The surface we want to cover here poses a mixed problem. At its centre is a greasy patch of phenylalanine, leucine and isoleucine side chains on exposed loops, which would rather be buried than face water. Around that patch sit arginines and glutamates, so a binder needs oily side chains in the middle and well-chosen charges and polar groups at the edges, sometimes only a helical turn apart.

The target is a bacterial protein of the peptidase M52 family, whose members are best known for trimming hydrogenase enzymes as they mature. The binder is a small helical protein of 92 residues. Everything that follows, structures and outcomes alike, comes from computer models, and no experiment has yet checked any of it.

Target sequence: MSCRILVAGLGNIFLGDDGFGVEVVRRLSAETLPGSVRVGDFGIRALHLAYELADGGYENTILIDAARMGDKPGTVYLIKPDLDTIFSDSSEFPDGHAMDFRLVLRLVRSLSGKTGDIYIVGCEPLQFEDQIGLSKPVAAAVNEALKLIHERLAEWEQIRADHA

Starting binder: MSKELKEMLKAKKNYIKLAKKAMKNIKKLTEEEKREPIERHSKAIEELAELINMDPEELKNKSLEDIFLFQKMYVLDNMAEIIEMLKEKEKQ

Folding the sequences together gives this model.
Amino acid sequence: MSCRILVAGLGNIFLGDDGFGVEVVRRLSAETLPGSVRVGDFGIRALHLAYELADGGYENTILIDAARMGDKPGTVYLIKPDLDTIFSDSSEFPDGHAMDFRLVLRLVRSLSGKTGDIYIVGCEPLQFEDQIGLSKPVAAAVNEALKLIHERLAEWEQIRADHA
Amino acid sequence: MSKELKEMLKAKKNYIKLAKKAMKNIKKLTEEEKREPIERHSKAIEELAELINMDPEELKNKSLEDIFLFQKMYVLDNMAEIIEMLKEKEKQ
Repeated sequence: MSCRILVAGLGNIFLGDDGFGVEVVRRLSAETLPGSVRVGDFGIRALHLAYELADGGYENTILIDAARMGDKPGTVYLIKPDLDTIFSDSSEFPDGHAMDFRLVLRLVRSLSGKTGDIYIVGCEPLQFEDQIGLSKPVAAAVNEALKLIHERLAEWEQIRADHA
Repeated sequence: MSKELKEMLKAKKNYIKLAKKAMKNIKKLTEEEKREPIERHSKAIEELAELINMDPEELKNKSLEDIFLFQKMYVLDNMAEIIEMLKEKEKQ
């Protein structure tokens, strides 16, 4: 069965809360998921992920990453970026980190005009530089992120399912 | 200089700063504490080994410090590739 849904984790496990996306996909990889779903730990491989998105034929993609948006640490976000407008203004997430989801989206736009729908499941980091491993509030947010991911997967599977 | 190139150069500078702190954090860990990340992320380390043409078991048996240094080299090489790609686009 070909995969039509990608769930991809991004981040650097050595940089504190930047390991959030990797931890979420580590948890997902231990679960039984529908055959239409591919779970991938892309970690620090932003360019590789951009090629995968541009060439992979995915209908829906979830990118999981730390996302500093100014709320309290551990806040979980669901973001639907518009690839046509995300790069049209100068606003950027504060203190963007190397190989984050914004870099991936810029590279995808550069490589191809065709993708499926892309969603971001993000988490507000406490810090990137003070420890190895997730801070307490971000570690606690992993379960909430998993819940959001499962809700989206269930919705997409229900839409595509043949109930007959 | 394009906006994309400026942002990538800023991201590289920020990464170098964070990588220095990450090494300091690793050096503060006990030997037992260094083993946990290696086991937790064994699949990611195996994939890194393949990307750098190293035997996965060889990389997993290195110190956490050495594993991080190999990852840092790969990250910087990848950033350099993206920067060169953006510079080529700017010439057009």

Three of the binder's helices meet the target. On helix 4, Leu64, Ile67, Phe68 and Gln71 gather around the target's Phe14, and Ile26 on helix 1 joins them. Farther along helix 4, Tyr74 and Val75 lie against the target's Ile44, and Ile82 reaches its Leu107. Helix 1 also sends Tyr15 and Leu18 to the target's Leu15, while its Asn25 side chain hydrogen-bonds to the backbone of the target's Glu129. Helix 2 brings charge: Glu47 pairs with the target's Arg45. Each round edits the best design so far, which I call the incumbent.

The first round makes three edits, L51D + Q71N + N78D, one on helix 2 and two on helix 4. Together they are predicted to stabilize the complex, so all three carry forward. Leu51 rests on the target's Arg45; Asp51 stays there and adds a salt bridge. Gln71 hydrogen-bonds to the target's Asn12 and touches Phe14 and Ile44; Asn71 keeps all but the Ile44 contact. Asn78 trades its contact with Met99 for a loose position near Ala46 and Leu47. The new charge pair at Arg45 is a plausible contributor, but nothing here separates the three edits.

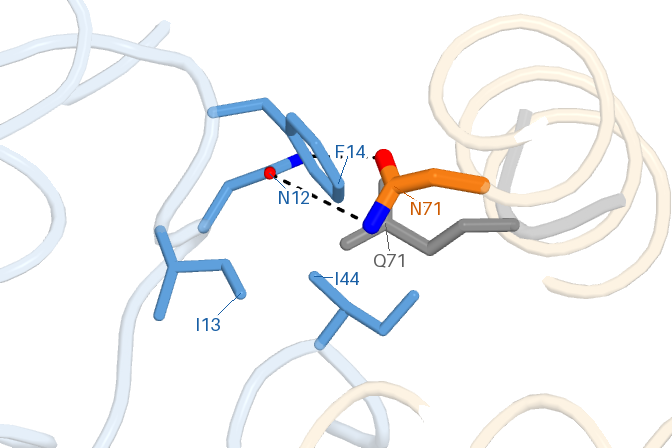
Q71N on the binder, with the old side chain in gray, the new one in orange, and the target's Asn12, Ile13, Phe14 and Ile44 in blue. In every panel, a dashed line is a polar contact in that particular model; the discussion ignores those that don't recur across predictions.

The next round combines N25S + D51F + K89W. The set is predicted to destabilize the complex, and the incumbent stays. Asn25 gives up its hydrogen bond to the backbone of Glu129, since Ser25 finds no lasting partner on the target. Phe51 still lies on Arg45 but, having no charge, cannot keep the salt bridge. At the end of helix 4, Trp89 makes only glancing contact, much as Lys89 did. The whole binder also shifts in its pose, so the loss can't be pinned on one edit; two missing polar interactions are a reasonable suspicion.

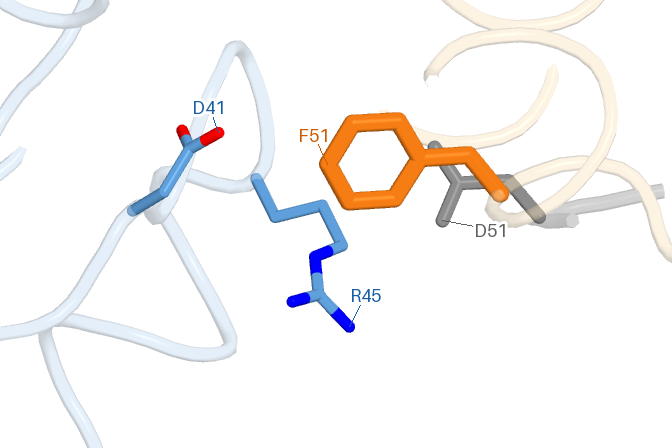
D51F, with the old binder laid onto the new pose, beside the target's Asp41 and Arg45.

Now a single edit near the start of helix 1: E7N. The prediction is essentially unmoved, and the incumbent stays. Glu7 forms a salt bridge with the target's Arg106 and a hydrogen bond to Ser90. Asn7 has no charge to offer Arg106 and settles against Phe93 instead, while neighbouring Ala11 gains contacts with Phe93 and Ala98. Those new contacts may make up for the lost charge pair.

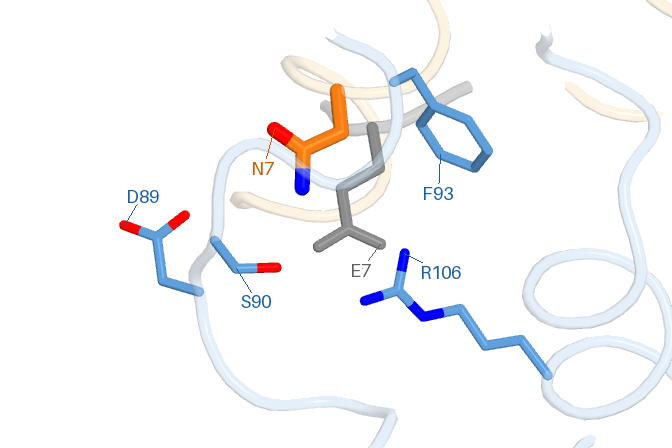
E7N on helix 1, near the target's Asp89, Ser90, Phe93 and Arg106.

Three edits arrive together again: P37G + Y74F + I82V. This combination is predicted to destabilize the complex strongly, and it is set aside. On helix 2, Pro37 rests on the target's Ile132, and Gly37, with no side chain, hardly reaches it. On helix 4, Phe74 keeps Tyr74's contacts with Ile44 and Arg45 but lacks the hydroxyl. Val82 is smaller than Ile82, yet it still meets Leu107 and also touches Leu47. Ile26 loses Ile132 as well, so thinner cover over that isoleucine may matter, though the round cannot say which edit costs most.

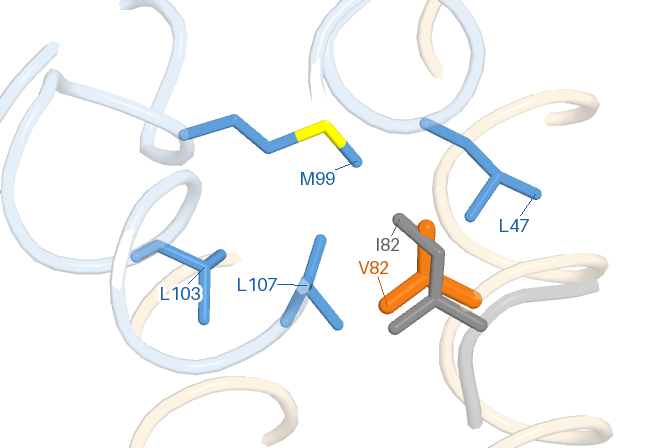
I82V on helix 4, near the target's Leu47, Met99, Leu103 and Leu107.

K3W puts a large aromatic ring at the beginning of helix 1. The complex is predicted to be neither more nor less stable, so the incumbent remains. Lys3 only grazes Ser88 and Ser90 on the target, whereas Trp3 lies against Arg106. At the same time, Glu7 loses its salt bridge with that same arginine. One contact seems to be exchanged for another, which would fit the flat result.

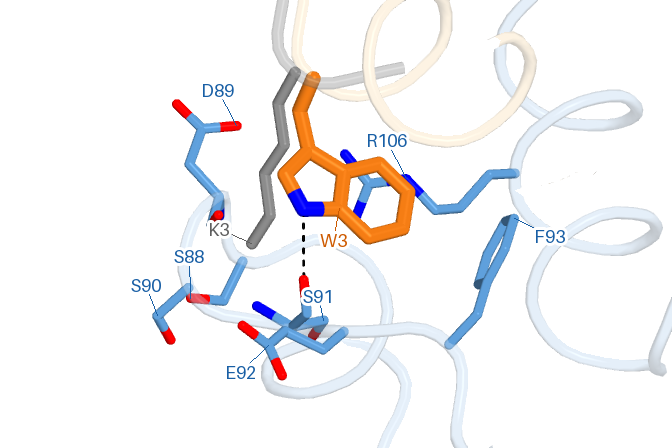
K3W at the start of helix 1, with the target's Ser88, Asp89, Ser90, Ser91, Glu92, Phe93 and Arg106.

E81W, on helix 4, also swaps a charged side chain for tryptophan. Predicted stability stays about level, and the edit is not kept. Glu81 lies against the target's Leu47, and Trp81 does the same. A bigger, oilier side chain might be expected to help beside a leucine, but here it finds no additional partner of its own, and the small gains elsewhere, at Lys3 and Asn25, do not change the outcome.

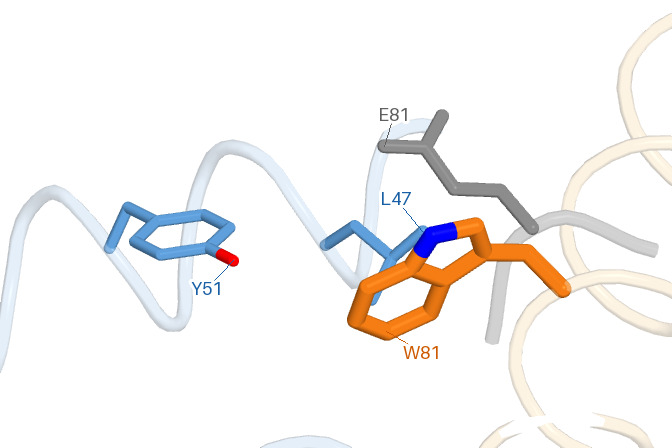
E81W on helix 4, beside the target's Leu47 and Tyr51.

On helix 2, the edit is R40H. It is predicted to stabilize the complex and becomes part of the incumbent. Arg40 sits close to the target's Arg26 without engaging it well, and both carry positive charge. His40, which is mostly uncharged at neutral pH, packs on Arg26 and hydrogen-bonds to both Arg26 and Glu23. The likely reason is relief from like charges, with polar contacts gained in their place.

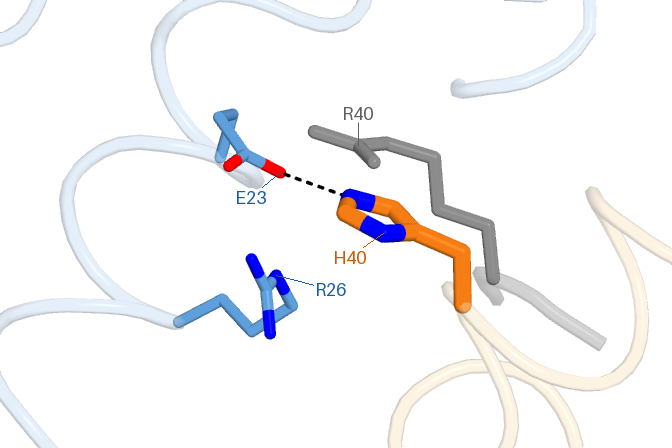
R40H on helix 2, facing the target's Glu23 and Arg26.

E7N comes back, this time on the updated incumbent. Once more the predicted stability hardly changes, and Glu7 stays. In this model Glu7 merely brushes Ser90 and Ser91, with no salt bridge to Arg106, and Asn7 is just as loosely placed near Ser91, Phe93 and Arg106. With so little contact on either side of the edit, a flat result is unsurprising.

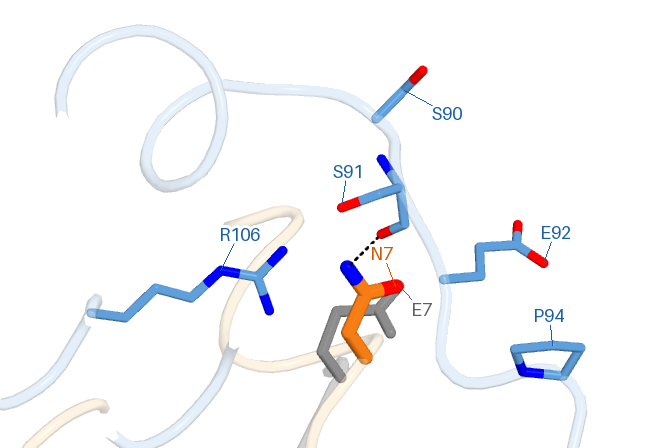
E7N on the updated design, near the target's Ser90, Ser91, Glu92, Pro94 and Arg106.

The following round joins Y15G + A44V + E47Y. It is predicted to destabilize the complex by a wide margin, and none of the edits is kept. On helix 1, Tyr15 covers the target's Leu15 and Ala98; Gly15 leaves both bare. On helix 2, Val44 gains contact with Ile13, while Tyr47 gives up Glu47's salt bridge with Arg45 and leans on Asp41. Nearby, Leu18, Lys21 and Asn25 all lose their hold on Glu129. Losing a large aromatic side chain from helix 1 is a likely part of the damage, but the edits were not tested apart.

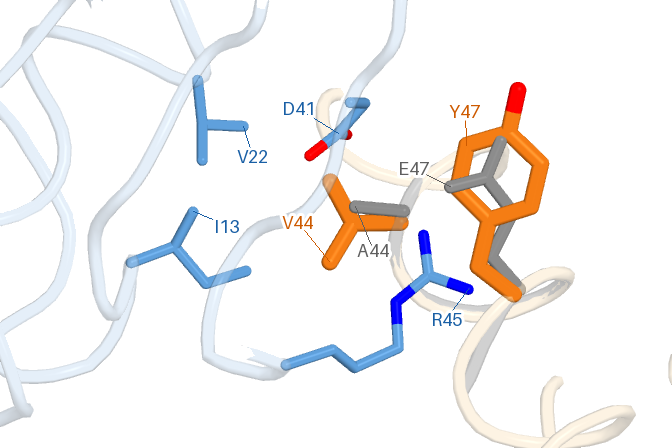
E47Y and A44V on helix 2, near the target's Ile13, Val22, Asp41 and Arg45.

H40Y tests another aromatic at the position that has just changed. The two versions are predicted to be equally stable, so His40 remains. Tyr40 packs on Arg26 and hydrogen-bonds to Glu23 and Arg26, exactly as His40 does. Both are aromatic, can hydrogen-bond and avoid a full positive charge, which probably explains why they are interchangeable.

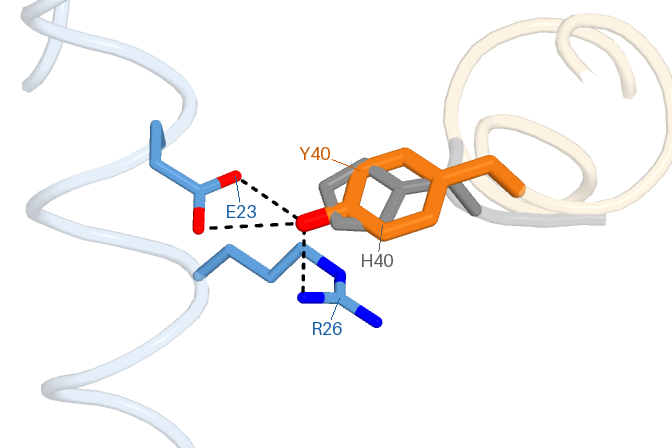
H40Y on helix 2, with the target's Glu23 and Arg26.

E7K reverses the charge at position 7. Even so, the predicted stability does not noticeably move, and the incumbent holds. Glu7 has only loose contact with Ser90 and Ser91; Lys7 ends up near Arg106, positive beside positive. That ought to be unfavourable, and the contacts do not show why it costs nothing, unless the side chain is free enough to keep its distance.

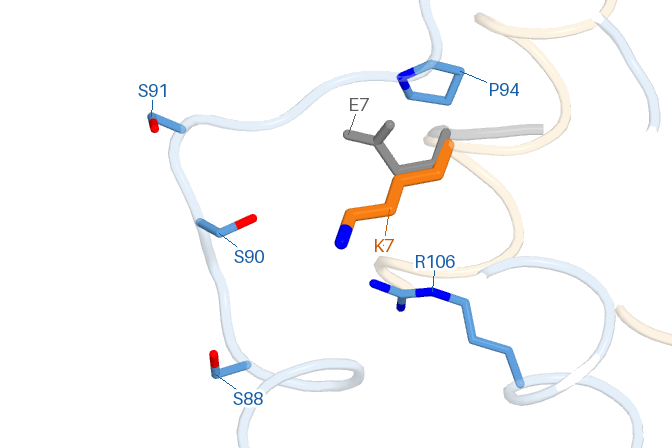
E7K on helix 1, near the target's Ser88, Ser90, Ser91, Pro94 and Arg106.

F68E goes to the middle of helix 4. The edit is predicted to destabilize the complex severely, and it is dropped. Phe68 lies directly against the target's Phe14, one greasy ring beside another. With Glu68, the model can no longer place this residue against the target with any confidence. An acid is poorly suited to an oily pocket because burying its charge is costly, and as the only edit in the round, it carries the blame alone.

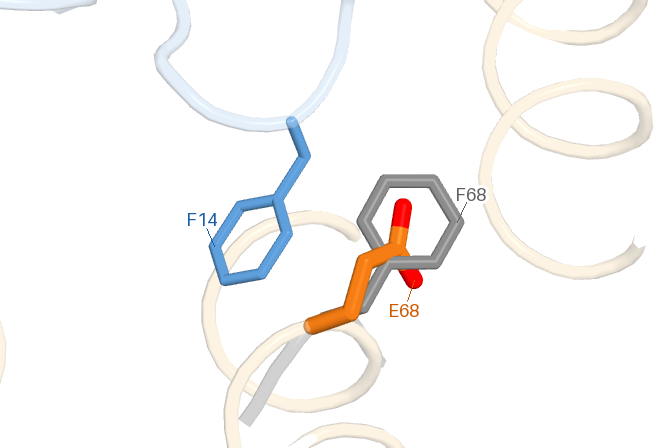
F68E on helix 4, against the target's Phe14.

P37F returns to a helix 2 position seen earlier with glycine. It is predicted to stabilize the complex, and it carries forward. Pro37 touches only Ile132, while Phe37 spreads over Ile13, Phe14 and Ile132. Asn25 also gains contact with Gln131 and Ile132, although Leu64 lets go of Ile132. The simplest reading is that a larger hydrophobic side chain buries more of this oily patch.

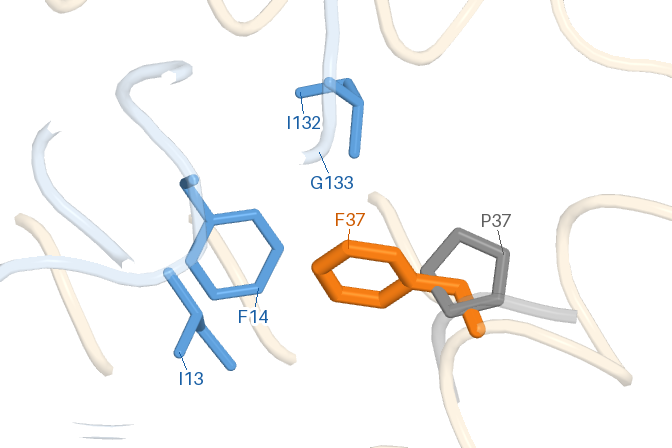
P37F on helix 2, near the target's Ile13, Phe14, Ile132 and Gly133.

D78L exchanges an acid for a hydrophobic side chain on helix 4. The predicted effect is neutral, so Asp78 stays. Asp78 lies against Leu47 and Met99; Leu78 turns to Ile44 and Arg45 instead. Meanwhile Met79 loses Ala98 and Ile82 loses Leu107, so what the new side chain gains may be offset by its neighbours.

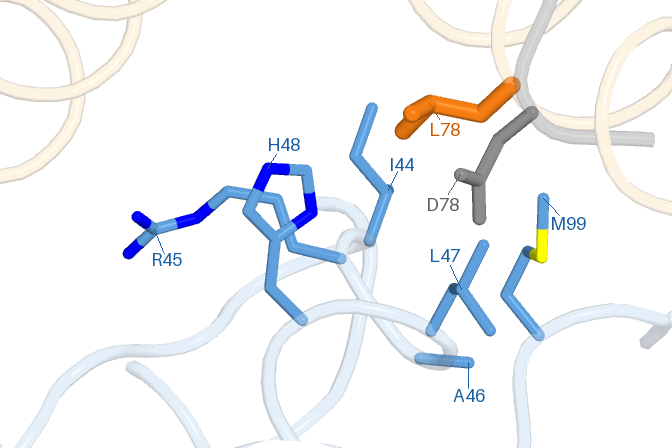
D78L on helix 4, near the target's Ile44, Arg45, Ala46, Leu47, His48 and Met99.

K21D flips a charge on helix 1. No meaningful change in stability is predicted, and the lysine is retained. Lys21 forms a salt bridge with the target's Glu129, but Asp21, carrying the same charge as that glutamate, can only lie beside it. The contacts alone would suggest a penalty, so this salt bridge apparently contributes little.

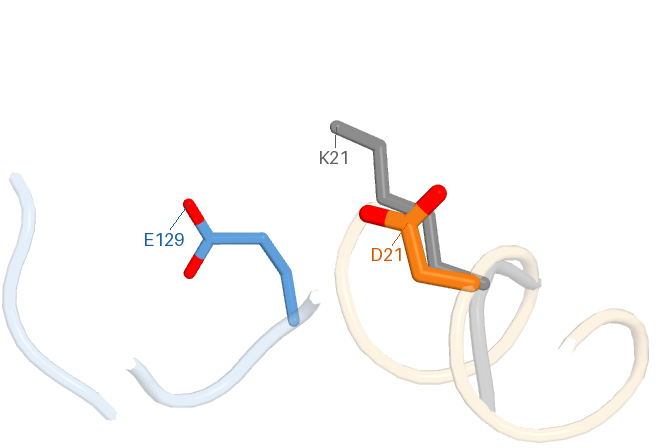
K21D on helix 1, beside the target's Glu129.

L29F enlarges a side chain in the loop after helix 1. The complex is predicted to be about as stable as before, and Leu29 is kept. Leu29 barely reaches Ile132, whereas Phe29 packs on it properly. Phe37 already covers that isoleucine, which may be why more cover adds little.

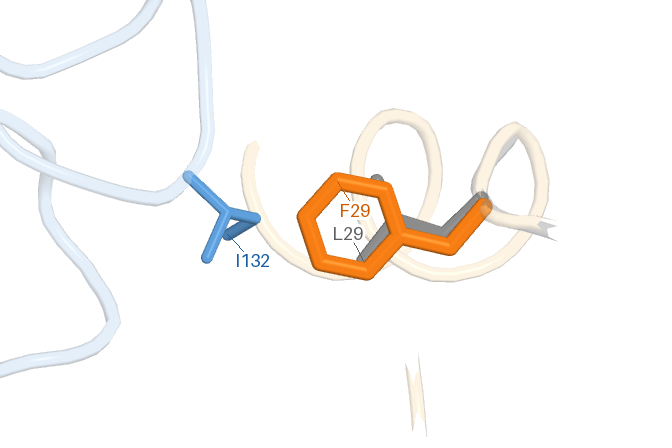
L29F in the loop after helix 1, beside the target's Ile132.

That was the last round, so the best design is the incumbent that entered it: the starting binder with P37F, R40H, L51D, Q71N and N78D. It is predicted to be far more stable in complex than the start, and the model is confident about its interface.

Final binder: MSKELKEMLKAKKNYIKLAKKAMKNIKKLTEEEKREFIEHHSKAIEELAEDINMDPEELKNKSLEDIFLFNKMYVLDDMAEIIEMLKEKEKQ

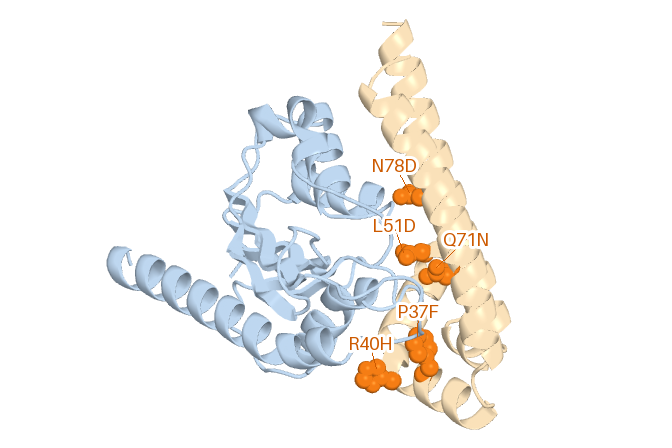
The whole final complex, with the target in pale blue, the binder in pale orange, and the side chains that differ from the start as orange spheres.

So what does this target want from a binder? Above all, the predictions favor an oily cluster around its Phe14. Position 68 on helix 4 needs a hydrophobic side chain such as phenylalanine and rejects an acid. Leu64, Ile67 and Ile26 support the same cluster, though they were never edited. Position 37 favors a large aromatic that reaches Ile13, Phe14 and Ile132; glycine there appeared only in a poor combination.

At the rim, the favored chemistry is polar and matched in charge. Facing Glu23 and Arg26, position 40 does best with a neutral aromatic that can hydrogen-bond, and histidine and tyrosine serve equally well; arginine is best avoided. Near Arg45, acids at 47 and 51 look suitable, since the rounds that removed either one fared worse, but other edits came along each time. The same caution applies to Tyr15 over Leu15 and Ala98, and to Asn25 at the backbone of Glu129: keeping them is sensible, not proven necessary. Asn71, with its hydrogen bond to Asn12, also arrived in company.

Other places are forgiving. Positions 3, 7, 21, 29, 78 and 81 each accepted a marked change with no clear predicted gain or loss. A new contact or a lost salt bridge there says little by itself, so design effort is better spent on the oily centre and on the charges beside Arg26 and Arg45.